The target is sepiapterin reductase.

Target sequence: MSRQSSKLESNGHVDAPMYNMNGLHDRECWEKTKFGDLTLDATNWHNNSSLGTVLCVITGASRGFGRSLAWELCTRVTRGSALLLVARTEQALRVLAEELTLQYPEIGVKWVAADLGTADGVRKTIQAAQELNGWDTAQRILIVNNAGSLGDITKSFVDFTDPLEVDRYFSFNVSSTLCLTSSLLKIFQGRPGLQRLVVNLTSLAAQQPFKSCTLYCAGKAAREMMFKVLAEEEKDVQVLNYSPGPLDSSMQEQMRNHTADPDARLHFINLQESGQLVDCHVSAKKMLDILQGDAFISGKPVDFFD

Starting minibinder sequence: MSEEEAEEIRRIAAQMNDAIEDYFFKGDPAAADRAIELAKRLPPVLYRKGLMFLFQWAKWMGMDDKAEEFYRMYEAAR

Predicted complex (target, then binder):
């Protein structure tokens, strides 16, 4: 429940200390959020320790990096954690959720089949997230913006003449990530002792151009900047812009098979043939290590190879 | 980490809880500095987490100037 604070209108340094607080609510919050969470982190930190009790939303969860991340995350969370798996394909989500529940029966795994390119899909996802339990006892919120698409890589810049095609691309790849993340942060409000982590899957394409990747480059650049703004505005939210490397994934397969520019297509073929593709589980483990280590600058992009 | 190191960290965390409570709920203005000095004895990751916890409490209590101070320390403690 959101705390509305008239204390924001207090000016100056007279707000501390507050030993005459008449707020039973604040005392109850203190009793639930004592520095015990830090104690738990300390005892597990050096042994590839747990992320603790986590409420997590993963978009694009049914395959590729999102699927691998769901599996790897379950090895790092404790009883009372919950995952919401979001993707378009209901059957793939259901199978994944069943497999995870069988292996990790103390973790609440839920899913929602939704098209994030539509307002209805975003609304369904928000509603599913509202049904997750455990905000009052969780140590971490983890929101992973992994859903994304290449756009039509058979086209060059000058071939994109249909505004509806372009709008549909940005609705799915850009607008949905902003609106969903904002809504989730309102559902999972900050409180002392709760770490709120937001991950945006970005790419080298956010920072440099690639032929046949007009929409992909533009979308990743927009996302990366939007999440830098989040990092500036919400100091109690830590934002990781993570570039996972050239993943061994269906996206890379599409690049090899369908990229219109022949030099770019050859480049992607060579990545596979020379063994340079990165396993999704390896990259997911790296991302989770970065989050657990808390050694990243909020908003600053981090690359798998860094 | 040895069991001795883990035990020391737990002791420091317990002392930090006392200082944080003294500061935010018992009106002891010196307790904030005590909490910070205790946090500095922790490994760097835990020191940063302690500063974030102080920031979150200051923000929760509407102590905007103090929250900004703790956040600056958190940013500096990379």
């Amino acid at each position: 429940m959101s705390r509305q604070s008239s204390k924001l209108e207090s000016n100056g340094h007279v707000d501390a200390p507050m030993y005459n607080m008449n707020g039973l609510h604040d005392r109850e919050c203190w009793e639930k959020t004592k520095f015990g969470d830090l104690t738990l982190d300390a005892t597990n930190w050096h042994n590839n320790s747990s992320l603790g009790t986590v409420l997590c939303v993963i978009t694009g969860a049914s395959r590729g990096f999102g699927r691998s991340l769901a599996w790897e995350l379950c090895t790092r969370v404790t009883r009372g954690s919950a995952l919401l798996l979001v993707a378009r394909t209901e059957q793939a989500l259901r199978v994944l959720a069943e497999e995870l529940t069988l292996q990790y029966p103390e973790i609440g795994v839920k899913w929602v089949a939704a098209d994030l390119g539509t307002a209805d899909g975003v609304r369904k996802t928000i509603q599913a997230a509202q049904e997750l339990n455990g905000w009052d006892t969780a140590q971490r919120i983890l929101i992973v913006n992994n859903a994304g698409s290449l756009g039509d890589i058979t086209k060059s810049f000058v071939d994109f003449t249909d505004p509806l095609e372009v709008d549909r691309y940005f609705s799915f790849n850009v607008s949905s990530t902003l609106c969903l993340t904002s809504s989730l942060l309102k559902i999972f409000q900050g409180r002392p002792g709760l770490q709120r982590l937001v991950v945006n899957l970005t790419s080298l394409a956010a920072q440099q151009p690639f032929k046949s990747c007009t929409l992909y480059c533009a979308g990743k650049a927009a996302r990366e900047m939007m999440f830098k703004v989040l990092a500036e505005e919400e100091k109690d939210v830590q934002v990781l812009n993570y570039s996972p490397g050239p993943l061994d994934s269906s996206m890379q397969e599409q690049m090899r098979n369908h990229t219109a520019d022949p030099d770019a297509r050859l480049h992607f073929i060579n990545l596979q043939e020379s063994g340079q593709l990165v396993d999704c589980h390896v990259s997911a483990k790296k991302m989770l290590d970065i989050l657990q280590g808390d050694a990243f600058i909020s908003g600053k992009p981090v690359d798998f190879f860094d | 980490m040895s069991e001795e190191e883990a035990e020391e960290i737990r002791r420091i965390a317990a002392q930090m809880n006392d200082a944080i409570e003294d500061y935010f709920f018992k009106g002891d203005p010196a307790a904030a500095d005590r909490a910070i000095e205790l946090a500095k004895r922790l490994p760097p990751v835990l020191y940063r987490k302690g500063l974030m916890f102080l920031f979150q409490w200051a923000k929760w209590m509407g102590m905007d100037d103090k929250a900004e101070e703790f956040y600056r320390m958190y940013e500096a403690a990379r």

All structures and all effects of sequence changes described here are computed predictions, not measurements.

## Trial 1: Tyr23 to Phe

Tyr23, in the binder's first helix, has no consistent contact with the target, and Phe removes its hydroxyl group. Introduced into this binder, the replacement is predicted to be neutral for binding. Phe23 finds no lasting partner either, which probably explains why the hydroxyl is dispensable. The parent sequence, meaning the best design so far, stays the same.

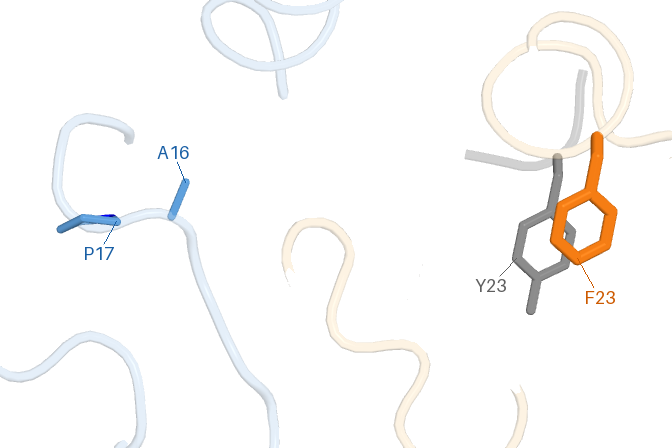
Binder Tyr23 (gray) to Phe (orange), with target Ala16 and Pro17 in blue. Each close-up shows one of several predicted models, with close polar atoms joined by dashes; the text goes by what most predictions agree on, which may be fewer bonds.

## Trial 2: Glu21 to Arg

Glu21, also in the first helix, forms a salt bridge with target Arg27 and rests against target Trp30. Arg reverses its charge, and predicted binding moves neither up nor down. Arg21 still lies against Trp30 and pairs with target Glu31, so one salt bridge may simply stand in for another. The parent sequence keeps Glu21.

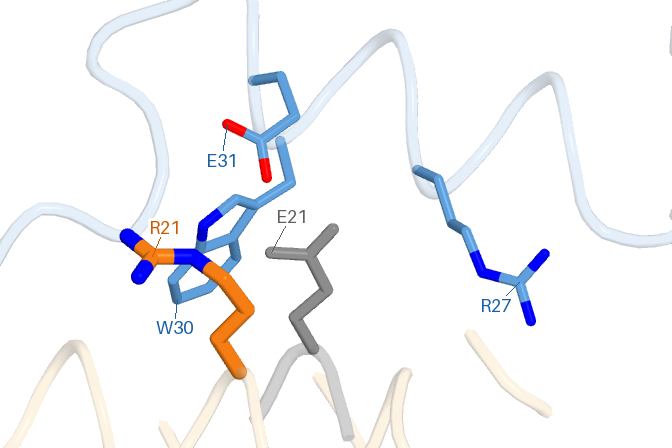
Binder Glu21 to Arg, with target Arg27, Trp30 and Glu31.

## Trial 3: Glu21 to Gly

Gly removes the side chain with which binder Glu21 reaches target Arg27 and Trp30. The variant's modelled grip on the target neither tightens nor loosens. The salt bridge is gone and Gly21 only grazes Trp30, suggesting that these contacts contribute little overall. Surface salt bridges often do little more than repay the cost of shedding water. Gly is not carried forward.

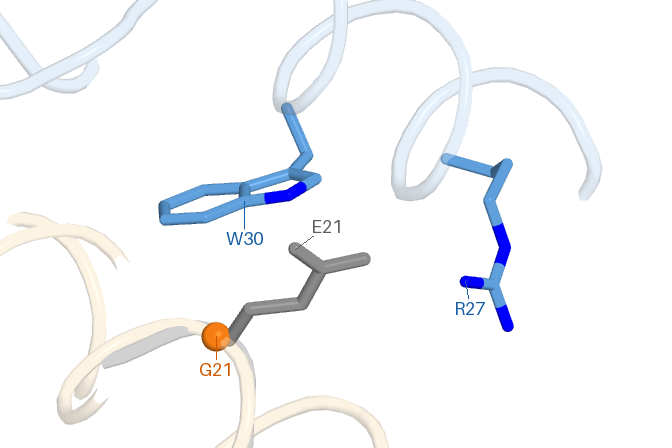
Binder Glu21 to Gly, with target Arg27 and Trp30.

## Trial 4: Met52 to Phe

Met52, in the binder's third helix, only brushes target Lys235, Asp236 and Gln238. When Phe is introduced into the parent sequence here, predicted binding improves. The ring settles against Asp236 and Gln238, while binder Tyr74 gains a hydrogen bond to Gln238 and contact with target Asp294. A broad, rigid ring probably covers this polar surface better than flexible Met does. The Phe52 variant becomes the parent sequence.

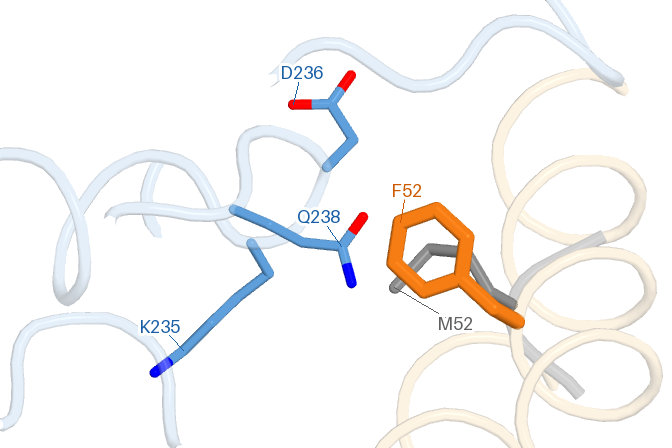
Binder Met52 to Phe, with target Lys235, Asp236 and Gln238.

## Trial 5: Asn17 to Asp

Asn17, in the binder's first helix, lies against target Phe35 and hydrogen bonds to its backbone. Against the target, the Asp form is predicted to perform on a par with the parent sequence. The binder shifts, and Asp17 keeps both interactions while also reaching target Trp30, Lys34 and the backbone of Gly36. The cost of partly burying a charge may offset the added contacts. Asn17 stays.

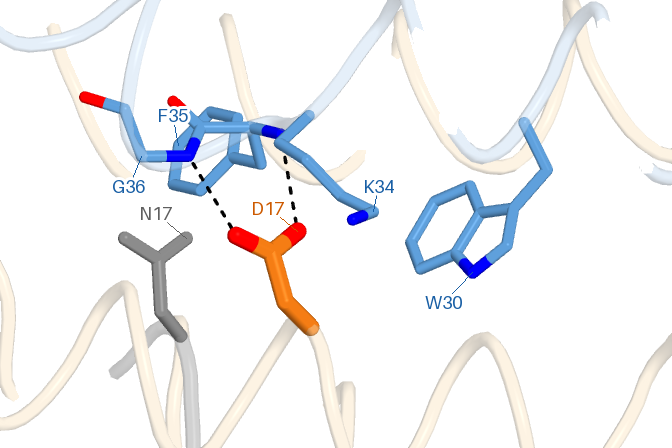
Binder Asn17 to Asp, with target Trp30, Lys34, Phe35 and Gly36.

## Trial 6: Trp60 to Tyr

Trp60, in the third helix, hydrogen bonds to target Asp26 and sits against target Cys29, Arg191 and Pro192. The binder bearing Tyr here is expected to perform like the parent sequence. Tyr60 retains the hydrogen bond and the contacts with Cys29 and Pro192, losing Arg191 but meeting target Arg3. Either aromatic hydrogen bond donor seems to serve, and Trp60 is retained.

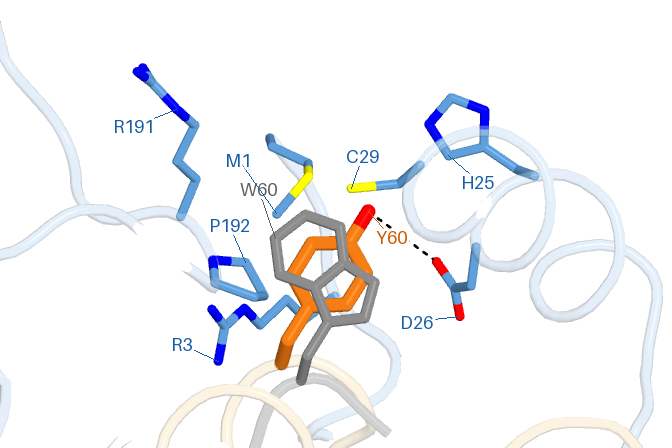
Binder Trp60 to Tyr, with target residues including Arg3, Asp26, Cys29, Arg191 and Pro192.

## Trial 7: Phe52 to Val

Binder Phe52 lies against target Asp236 and Gln238, and Val offers a shorter, branched hydrophobic side chain. Introduced into this binder, the replacement is a large setback for predicted binding. Val52 merely grazes target Phe296, the binder shifts, and its Arg48 loses a hydrogen bond to the backbone of target Gly293. Taken with the Met result, this suggests that the site rewards reach and a broad surface more than hydrophobicity alone. Val is also less comfortable in a helix. Phe52 stays.

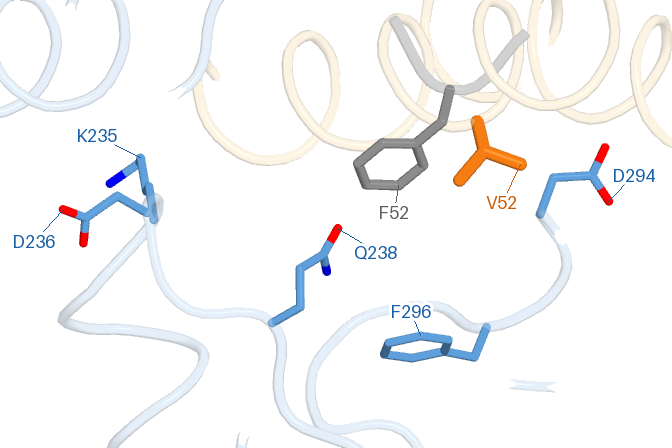
Binder Phe52 to Val, with target Lys235, Asp236, Gln238, Asp294 and Phe296.

## Trial 8: Gln56 to Asp

Gln56, in the binder's third helix, rests on Pro192 in a target loop and hydrogen bonds to that loop's backbone at Gly193 and Leu194. With Asp in its place, predicted binding moves sharply downward.

Asp56 keeps only the bond to Gly193. The binder repositions, its Phe53 leaving Gly193 and its Trp60 leaving target Cys29, and a salt bridge gained between binder Lys59 and target Asp236 does not make up the difference. Asp is shorter than Gln and its charged side chain cannot donate hydrogen bonds, so it probably cannot match the loop's backbone as the amide does. The parent sequence keeps Gln56.

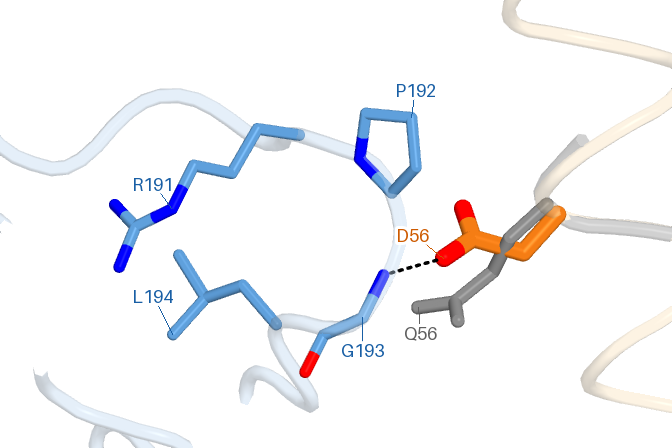
Binder Gln56 to Asp, with target Arg191, Pro192, Gly193 and Leu194.

## Trial 9: Lys49 to Arg

Lys49, in the binder's third helix, touches target Leu38 and Asp41 and sits near the like charge of target Arg140. When Arg is introduced into the parent sequence here, computed binding improves. Arg49 gives up the Leu38 and Asp41 contacts and hydrogen bonds to the backbone of target Gln292, while binder Arg78 gains bonds to the target backbone at Asp294 and Phe296. Arg140 remains close, so the benefit more likely comes from Arg's reach and hydrogen bonding than from relief of repulsion. Arg49 joins Phe52 in the parent sequence.

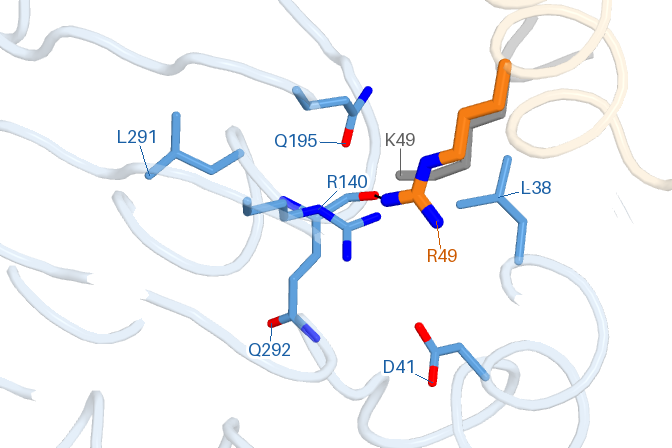
Binder Lys49 to Arg, with target residues including Leu38, Asp41, Arg140 and Gln292.

## Trial 10: Arg10 to Asp

Arg10, in the binder's first helix, makes only glancing contact with target Thr39 and Thr43. The charge-reversed Asp form is predicted to bind on a par with the parent sequence. The binder shifts, trading some contacts for others, and Asp10 just skims target Trp45 and His46. The position appears too peripheral for its charge to matter, and Arg10 stays.

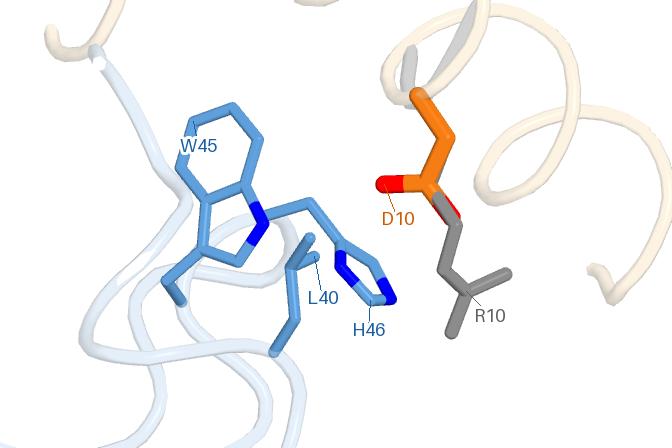
Binder Arg10 to Asp, with the old binder superimposed on the new pose beside target Leu40, Trp45 and His46.

## Trial 11: Trp60 to Tyr

With Arg49 in place, binder Trp60 still hydrogen bonds to target Asp26 and contacts target Cys29, Arg191 and Pro192. The binder bearing Tyr60 again performs like the parent sequence in the prediction. Tyr preserves all these partners but Arg191, supporting the idea that the two rings do similar work. Binder Arg78 loses its recently gained backbone bonds, which hints that they are not essential. Trp60 is kept.

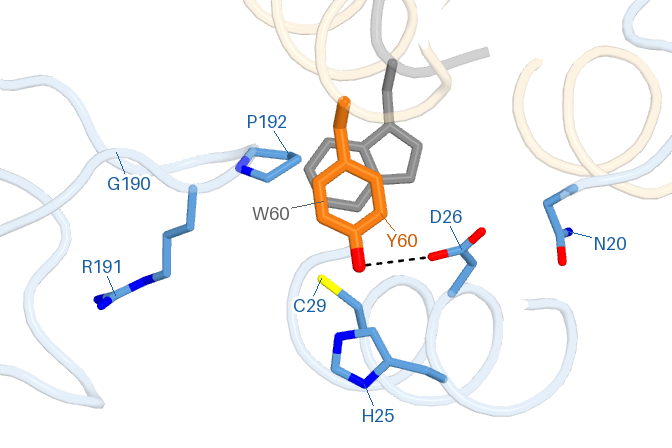
Binder Trp60 to Tyr, with target residues including Asp26, Cys29, Arg191 and Pro192.

## Trial 12: Phe53 to Tyr

Phe53, in the binder's third helix, nestles among target Trp30, Lys34, Phe35 and Gly193. Introduced here, Tyr is a neutral change for predicted binding. It keeps those neighbors, adds target Thr33 and Leu38, and hydrogen bonds to the backbone of Thr33 and Phe35. The new bonds may only replace those the hydroxyl would make with water. Tyr is not carried forward.

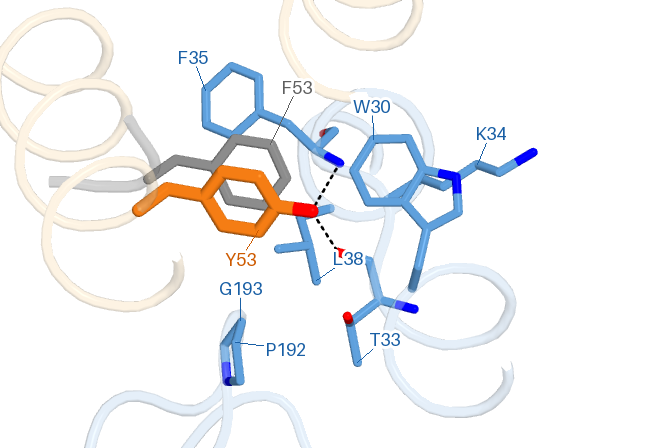
Binder Phe53 to Tyr, with target Trp30, Thr33, Lys34, Phe35, Leu38, Pro192 and Gly193.

## Trial 13: Phe55 to Leu

Phe55, in the binder's third helix, lies against Lys235 and Asp236 in a target loop. Replacing it with Leu is a major setback for modelled binding. Leu55 scarcely reaches Lys235, and farther away binder Met1 and Ala13 lose contact with target His46 and Thr39, respectively. The flat ring probably offers the loop, including the hydrocarbon stem of Lys235, a surface that Leu cannot supply. Phe55 stays.

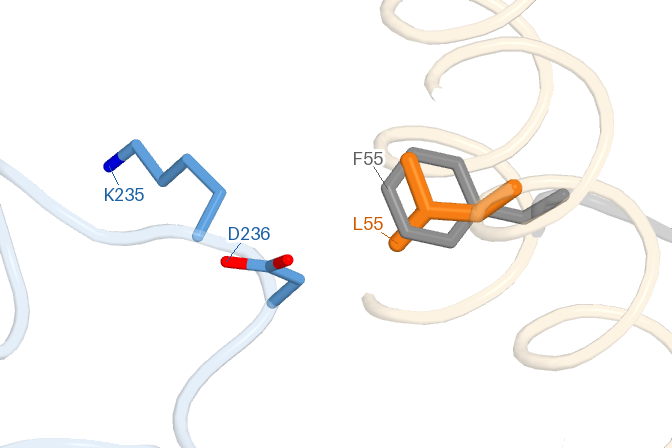
Binder Phe55 to Leu, with target Lys235 and Asp236.

## Trial 14: Glu21 to Arg

In the current parent sequence, Glu21 pairs with target Arg27, touches target Trp30 and lies near the like charge of target Glu31. With Arg in its place, predicted binding holds level. Arg21 keeps the Trp30 contact but this time forms no salt bridge. As with Gly, the result suggests that an ion pair here is optional. The parent sequence is unchanged.

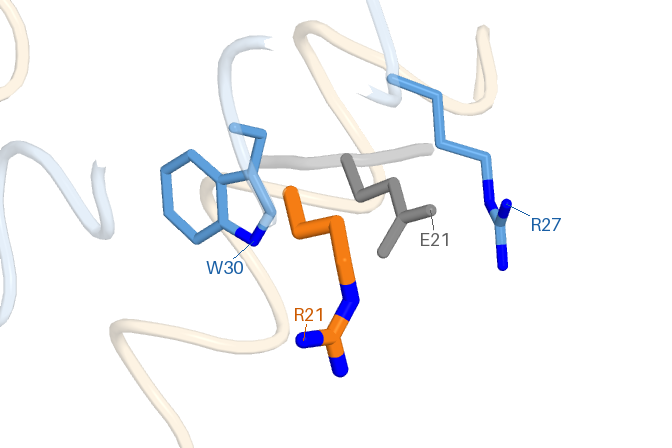
Binder Glu21 to Arg, with target Arg27 and Trp30.

## Trial 15: Phe53 to Leu

Leu removes the ring that binder Phe53 sets against target Trp30, Lys34, Phe35 and Gly193. The variant's predicted grip on the target tightens.

The binder shifts, and Leu53 meets target Gly36, Leu38 and Pro192. Binder Ala13 and Met16 move from target Phe35 to Leu38, and binder Asn17 exchanges its bond to the Phe35 backbone for one to target Asp37. Unlike Phe or Tyr, the smaller Leu may let the first and third helices settle around Leu38. The replacement is carried forward.

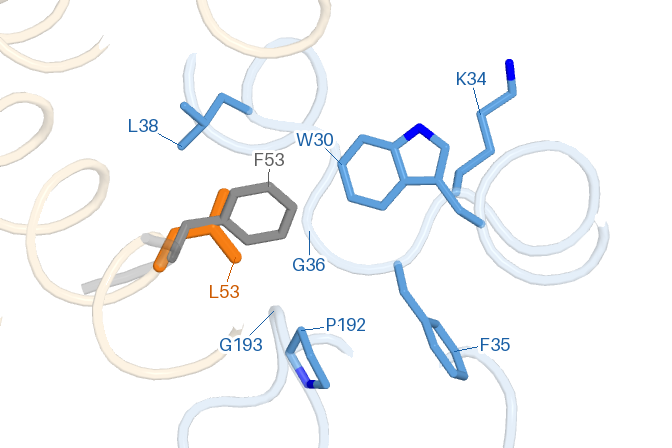
Binder Phe53 to Leu, with target Trp30, Lys34, Phe35, Gly36, Leu38, Pro192 and Gly193.

## The resulting design

The best design combines Lys49 to Arg, Met52 to Phe and Phe53 to Leu. It is predicted to bind far better than the starting sequence, with a confidently modelled interface.

Final sequence: MSEEEAEEIRRIAAQMNDAIEDYFFKGDPAAADRAIELAKRLPPVLYRRGLFLLFQWAKWMGMDDKAEEFYRMYEAAR

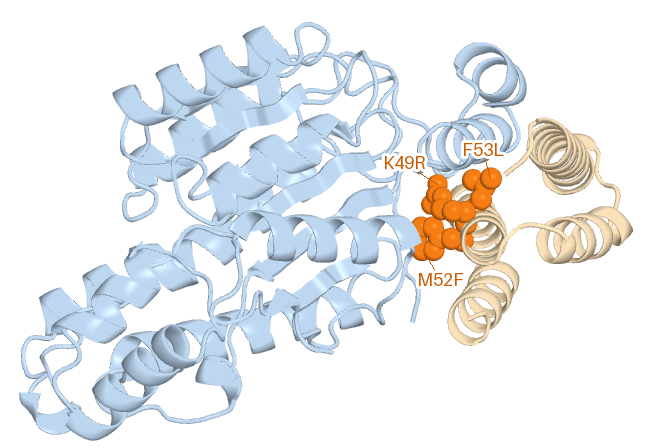
The final complex, with the target in pale blue, the binder in pale orange and the replaced side chains as orange spheres.

## What this target wants from a binder

Every replacement that changes predicted binding lies in the binder's third helix. The predictions favor Phe at both 52 and 55, covering target Lys235, Asp236 and Gln238, and Gln at 56, bonding to the target backbone at Gly193 and Leu194. They prefer Arg to Lys at 49, within reach of the backbone of target Gln292. At 53, beside target Leu38 and Pro192, they prefer Leu to Phe or Tyr, so the same Phe to Leu replacement has opposite effects just two residues apart.

Other binder positions are more permissive. Trp and Tyr both suit position 60, and the replacements tried at 10, 17, 21 and 23 make little predicted difference, even when they reverse a charge or add a hydrogen bond. What the predictions advise against is exchanging the rings at 52 or 55 for smaller aliphatic side chains, or replacing the amide at 56 with the short, charged Asp.